A review of minibinder variants against a DUF6950 domain-containing protein

The target is a DUF6950 domain-containing protein.

Target sequence: MFEKVKEVVEDYKGKDHVRGLRDCNLMVLKIFDEENYEKMRGRYSTITGGIRASKRAYGVVSMYEYLVKNNDFKEVPKDFIQPFDVIAFPESHNIYLCLGQLWFGVNDFDEFGVISPSDYADGNYMIFRKE

Starting minibinder: MVQESPDFARRIAAGAHTRSELESAKRVLRHFRAGNPKAPNEIFEEAVRAGTAGLPVTVAQLLFHVADEPEINPEEASAIFDVLEEALDRRLAQ

Structure prediction before any mutation:
Amino acid sequence: MFEKVKEVVEDYKGKDHVRGLRDCNLMVLKIFDEENYEKMRGRYSTITGGIRASKRAYGVVSMYEYLVKNNDFKEVPKDFIQPFDVIAFPESHNIYLCLGQLWFGVNDFDEFGVISPSDYADGNYMIFRKE
Amino acid sequence: MVQESPDFARRIAAGAHTRSELESAKRVLRHFRAGNPKAPNEIFEEAVRAGTAGLPVTVAQLLFHVADEPEINPEEASAIFDVLEEALDRRLAQ
Repeated sequence: MFEKVKEVVEDYKGKDHVRGLRDCNLMVLKIFDEENYEKMRGRYSTITGGIRASKRAYGVVSMYEYLVKNNDFKEVPKDFIQPFDVIAFPESHNIYLCLGQLWFGVNDFDEFGVISPSDYADGNYMIFRKE
Repeated sequence: MVQESPDFARRIAAGAHTRSELESAKRVLRHFRAGNPKAPNEIFEEAVRAGTAGLPVTVAQLLFHVADEPEINPEEASAIFDVLEEALDRRLAQ
């Protein structure tokens, strides 16, 4: 787990967000579900393309629904967040990875990088942990 | 789950949304119903730049889920889309 997270984070850090090649949904799948990562990567370049590709690959239309319905993930209270938990904003569709005191995901410059959780402290998000 | 699709459609439209977000969502729904499911991608690009893509994308997720679900017949799909469109119209009239 740690080595896979490190590999993906180092691969993504500092690179542009590119839908269907390097995006937050693909980040989560590359870390936690490589089979579905391979089904998804390179299969879309638009939002509607991504919706259809996820429906074909794993039967749901969003990463949030994937996390809710996947028996390997459990929802975790915000106070118990741990490294490698997945943070999901169901209304904005933003997805981040917890690295500990910082989160990792797409920043305001449309690039992958570390972000401060304090920018989102009062946000409407949920936390999921793979067991 | 689309098992509760009319209630889900109402809940999708019920949240705190800006007028721009609601308008974009309605445009997405209208294009989809008109047989132009790829046309919404330009709307999404505009909405992402404006920070208003949440509802339009959620609407698209519902639309494709319903349209691609083999257990939902066309009449059920149309009813779900009618409920969503009326909910959006009601919000835009406020």

Every structure and binding effect described here is a computer prediction, and none has been measured.

The first candidate is N41Y, in helix 3 of the binder. Asn41 rests against target Thr46 and Thr48, and hydrogen-bonds to the backbone of Ile47 and Thr48 and to the Thr48 side chain. Grafting N41Y onto the starting design loosens its predicted grip on the target, so the start remains the running best. The variant cannot be placed reliably, but a bulky phenol is unlikely to reproduce the bonds that a small amide makes so close to the target backbone.

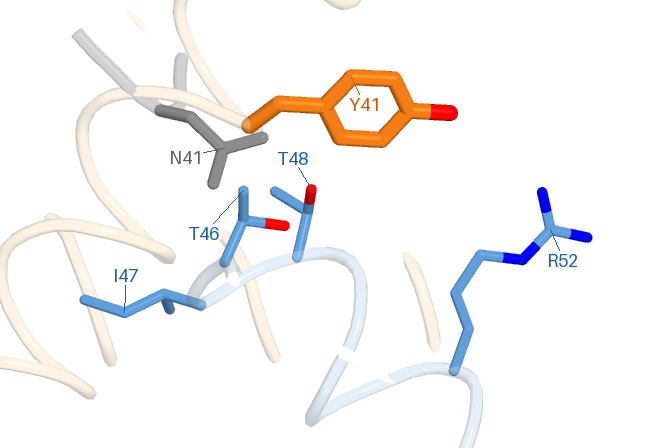
N41Y laid onto the earlier pose near target Thr46, Ile47, Thr48 and Arg52, with the old side chain gray, the new one orange and target residues blue. Throughout, dashed lines are the polar contacts of just the one model drawn; the description keeps to bonds found in a majority of the models.

Next is V57I in helix 4, where the binder's Val57 touches target Ile47 and His93. Status of V57I: predicted affinity greatly improved over the running best, and the substitution is carried forward. Ile57 meets the same residues, so the gain probably comes from its extra carbon filling the space more snugly while the side chain stays branched and nonpolar.

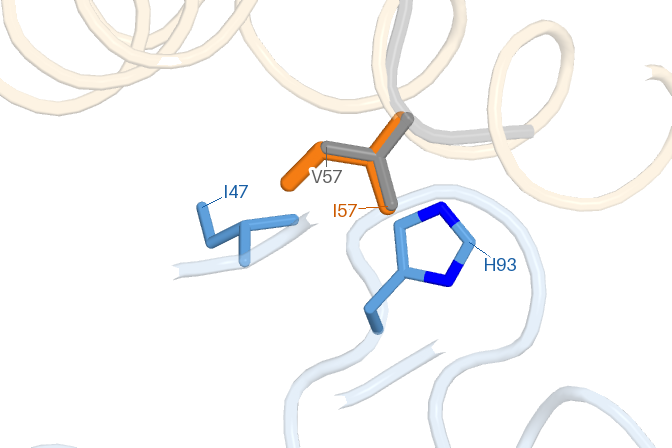
V57I with target Ile47 and His93.

E45I replaces the binder's Glu45, a helix 3 residue that forms a salt bridge with Arg19 in a target loop. Once E45I is introduced, the design is predicted to bind far more weakly, and Glu45 stays. No dependable structure of the complex emerges. Isoleucine cannot pair with arginine, which suggests that the charge pairing matters here.

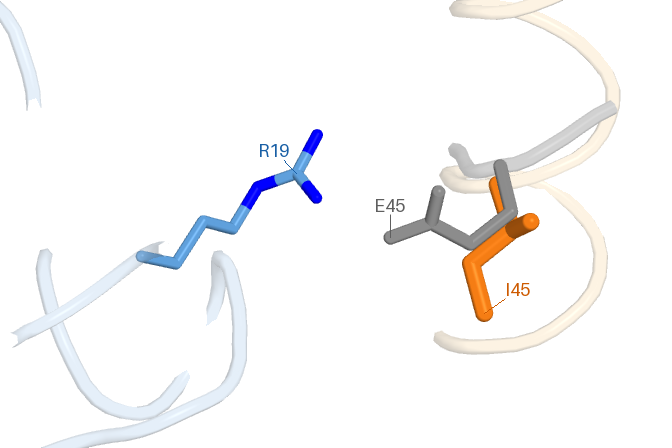
E45I laid onto the earlier pose beside target Arg19.

F44L, also in helix 3, changes a phenylalanine that lies against target Ile47. Within the binder, the F44L change increases computed affinity for the target, and it joins V57I in the running best. Leu44 keeps the Ile47 contact, and the binder's Glu45 now touches Ile47 too, although Asn41 loses its hydrogen bond to the side chain of target Thr48. The smaller leucine may let the helix settle more closely around Ile47.

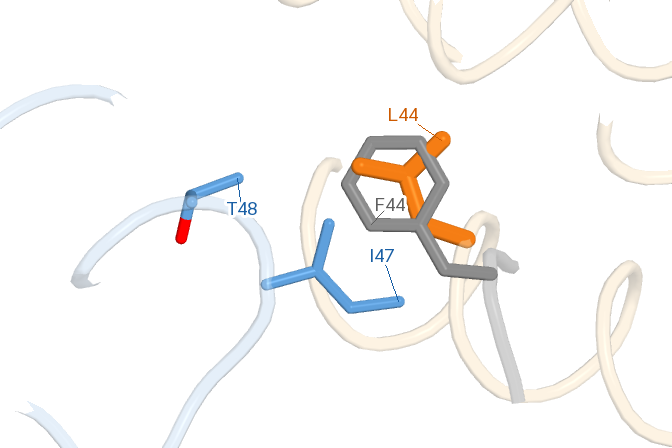
F44L with target Ile47 and Thr48.

Q61R puts arginine in helix 4, where the binder's Gln61 sits against target Ile51 and Val61. Grafting Q61R onto the running best loosens its modelled grip, and it is set aside. Arg61 keeps those contacts, reaches target Ser62 and His93, and hydrogen-bonds to His93 and the Val61 backbone. The added contacts do not explain the loss, though partly burying a long, charged side chain may cost more than they return.

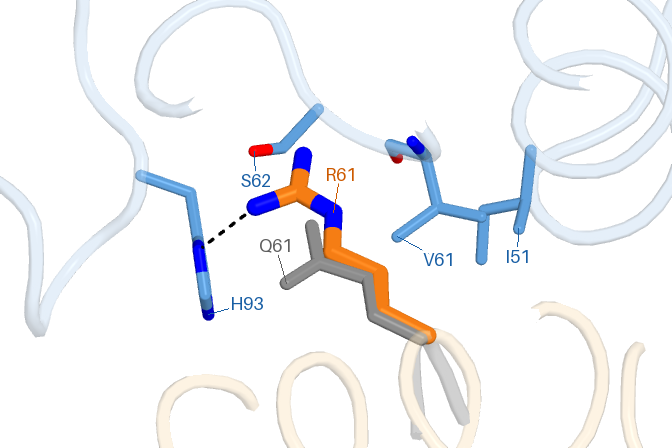
Q61R with target Ile51, Val61, Ser62 and His93.

P37E alters a binder loop, where Pro37 has no lasting contact with the target. Predicted affinity is about the same as for the running best, which is kept. Glu37 finds no steady partner either, so this position probably contributes little to the interface.

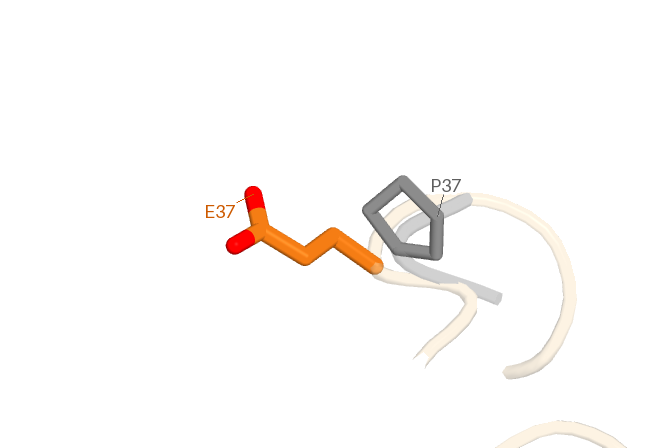
P37E, with no target residue near enough to draw.

Q61I returns to the binder's Gln61 and its contacts with target Ile51 and Val61. Once Q61I is introduced, the design becomes a much weaker binder in the prediction, so glutamine stays. Ile61 touches the same residues, leaving the drop unexplained by contacts. Taken with Q61R, it suggests that the site suits an unbranched, neutral polar side chain, even though its neighbors on the target are hydrophobic.

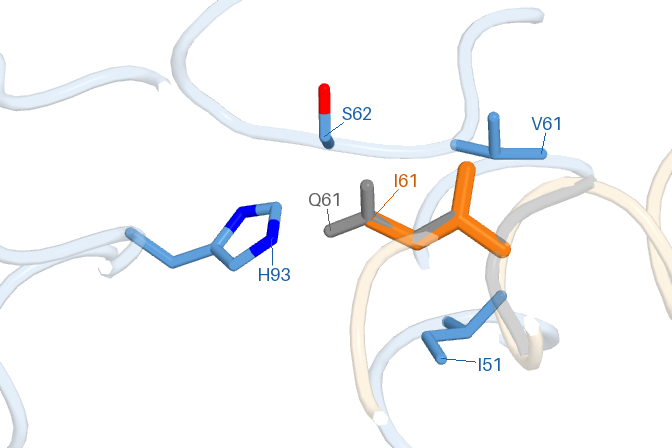
Q61I with target Ile51, Val61, Ser62 and His93.

In T58D, aspartate replaces a helix 4 threonine that hydrogen-bonds to His93, on a target strand. The change sharply decreases the binder's expected affinity and is dropped. The variant's position on the target is uncertain. Aspartate can bond to histidine in principle, but its charge and geometry may fit poorly where a neutral hydroxyl sat.

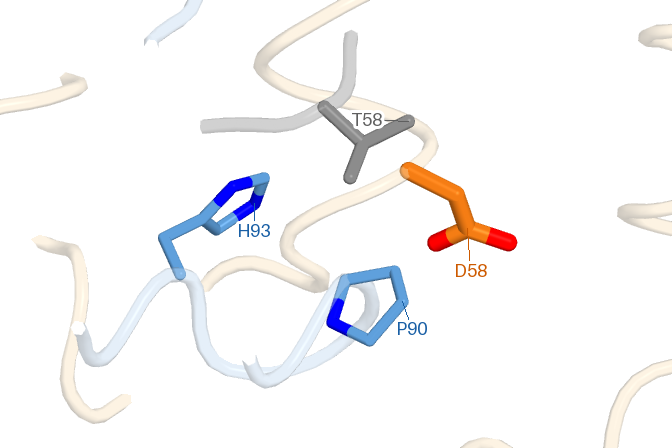
T58D laid onto the earlier pose near target Pro90 and His93.

A60F enlarges the binder's Ala60, a helix 4 residue that only grazes target Ile51. Grafting A60F onto the running best leaves its predicted grip essentially unchanged, and it is not adopted. Phe60 lies against target Thr48 and Ile51, the binder's Asn41 regains its bond to Thr48, and target Lys55 gains a contact with binder Phe64 and a salt bridge with binder Asp68. However, Phe64 leaves Thr48 and Ile51, and the binder's His65 loses its hydrogen bond to Lys55. The new ring seems to displace Phe64, so that gains and losses cancel.

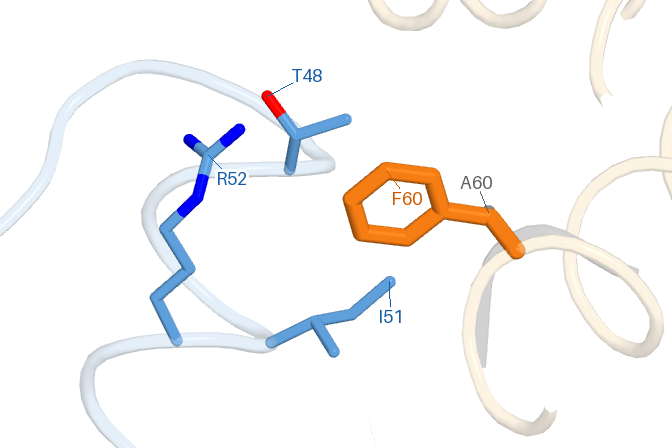
A60F with target Thr48, Ile51 and Arg52.

F8K lies in helix 1, where the binder's Phe8 makes no consistent contact with the target. Status of F8K: computed affinity improved over the running best, and the substitution is kept alongside V57I and F44L. Lys8 forms a salt bridge with Glu65 on a target helix. The likely benefit is that a long, positive side chain reaches an acidic group that phenylalanine could not use.

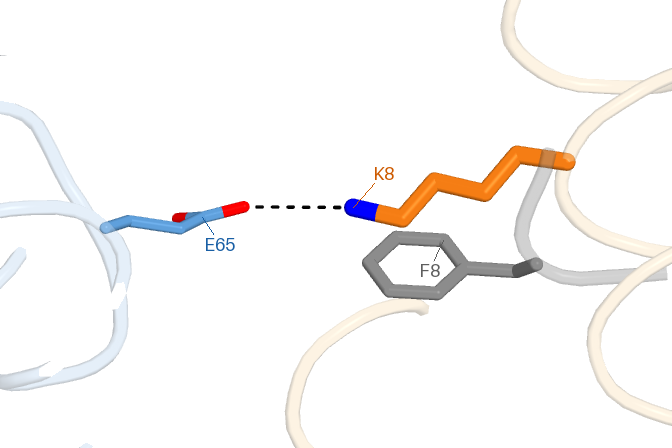
F8K with target Glu65.

I57K places a charge at the binder's Ile57, which in the current running best leans on target His93. Once I57K is introduced, predicted binding becomes far weaker, and isoleucine is retained. The modelling gives no trustworthy arrangement for this variant. With isoleucine ahead of both valine and lysine, the site appears to reward nonpolar bulk and to tolerate a buried charge poorly.

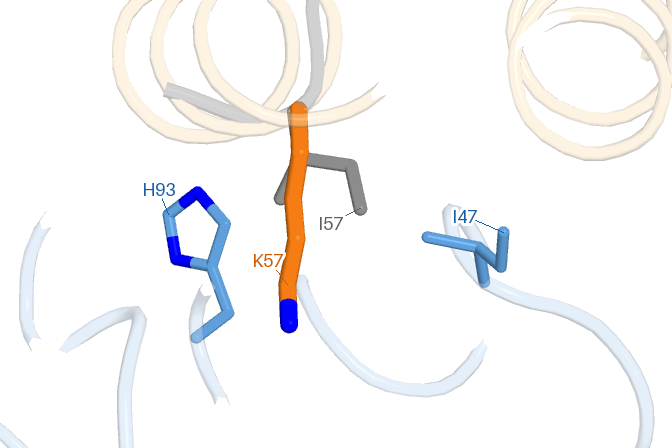
I57K laid onto the earlier pose near target Ile47 and His93.

N41Q lengthens the binder's Asn41, which touches target Thr46 and Thr48 and bonds to the backbone of Ile47 and Thr48. Within the binder, the N41Q change decreases modelled affinity, so Asn41 stays. Gln41 touches Thr46 and hydrogen-bonds to both threonines, but the backbone bonds disappear, as does the contact between binder Glu45 and target Ile47. As with tyrosine, the inference is that a larger side chain cannot match asparagine's fit to the backbone.

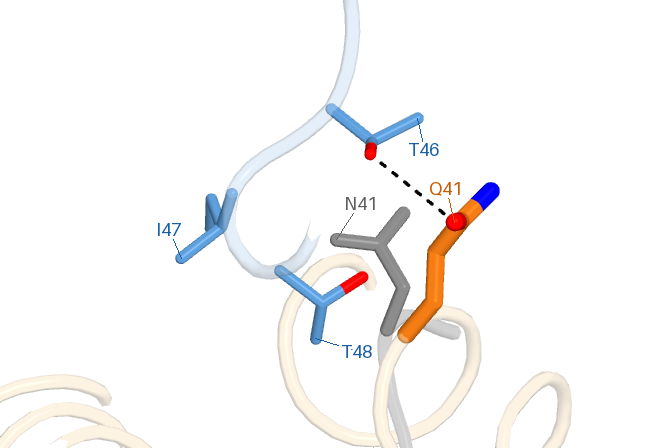
N41Q with target Thr46, Ile47 and Thr48.

V48M concerns the binder's Val48 in helix 3, which is only just in reach of target Arg19 and Ile47. Grafting V48M onto the running best makes little difference to its predicted grip, and valine is kept. Met48 is just as marginal a contact, and the salt bridge from binder Glu45 to Arg19 is lost. That this costs so little suggests that the E45I penalty may involve more than the missing bridge.

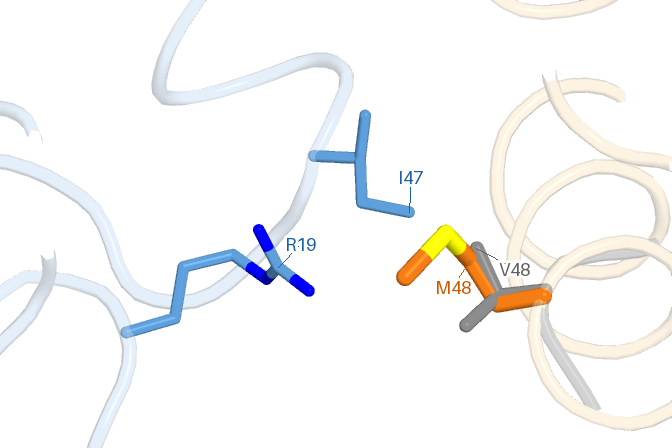
V48M with target Arg19 and Ile47.

H65L replaces the binder's His65, in helix 4, which hydrogen-bonds to target Lys55 and touches Val61. Status of H65L: predicted affinity roughly retained, with no change to the running best. Leu65 rests against both Lys55 and Val61, so nonpolar contact plausibly makes up for the lost hydrogen bond.

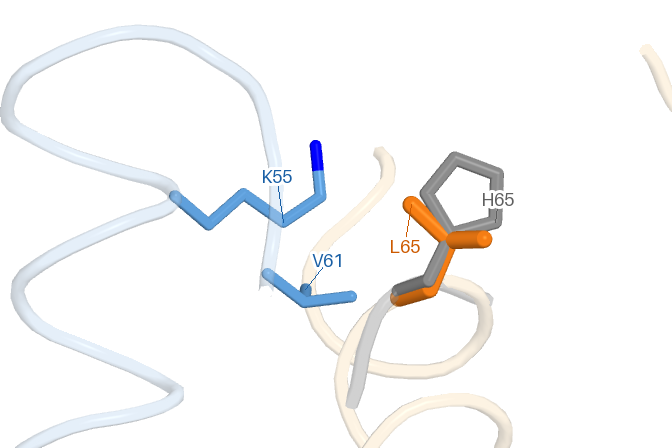
H65L with target Lys55 and Val61.

F64V shrinks the binder's Phe64, a helix 4 residue that spans Thr48, Ile51 and Arg52 on a target helix. Once F64V is introduced, the design is expected to bind neither more tightly nor more weakly, and Phe64 is kept. Val64 still touches Ile51 and Arg52. The binder's Asn41 gains hydrogen bonds to target Thr46 and Thr48, and its Asp68 settles against target Arg52, while its His65 leaves target Val61. These adjustments may offset the loss of the ring.

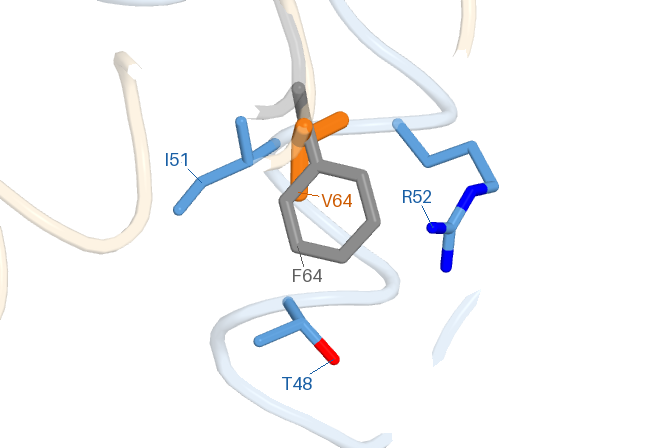
F64V with target Thr48, Ile51 and Arg52.

L44A trims the binder's Leu44, which contacts target Ile47. The change decreases the binder's predicted affinity, and leucine stays. Ala44 still reaches Ile47, but the binder's Phe64 loses contact with target Ile51. Since leucine outranks both phenylalanine and alanine, a medium-sized hydrophobic side chain probably fills this space best.

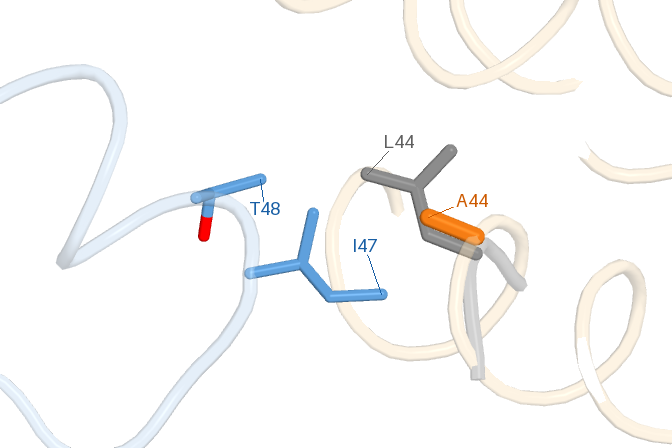
L44A with target Ile47 and Thr48.

The best design overall carries F8K, F44L and V57I. It is predicted to bind far better than the start, and its interface is modelled with confidence.

Final sequence: MVQESPDKARRIAAGAHTRSELESAKRVLRHFRAGNPKAPNEILEEAVRAGTAGLPITVAQLLFHVADEPEINPEEASAIFDVLEEALDRRLAQ

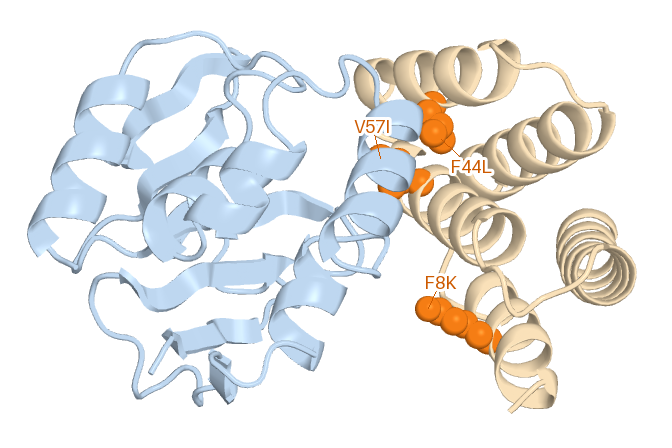
The whole final complex, with the target pale blue, the binder pale orange and the side chains changed by F8K, F44L and V57I as orange spheres.

The predictions favor a binder that presents helices 3 and 4 to the target surface around Ile47, Thr48, Ile51 and His93, with closely sized aliphatic side chains: isoleucine at binder position 57 and leucine at 44. Around these they favor Asn41 for the target backbone at Ile47 and Thr48, Thr58 for target His93, and Gln61 against target Ile51 and Val61. The backbone of binder Gly54 also bonds to His93, though no candidate tests it.

They also favor complementary charges, with binder Lys8 facing target Glu65 and binder Glu45 facing target Arg19. The binder's Asp68 and Glu69 pair with target Arg52 and Lys55, respectively, but are untested. Binder positions 37, 48, 60, 64 and 65 each accept the one alternative tried, without clear gain. The predictions argue against a larger residue at 41, alanine at 44, isoleucine at 45 or 61, and the charges tried at 57, 58 and 61, even where a substitution adds contacts.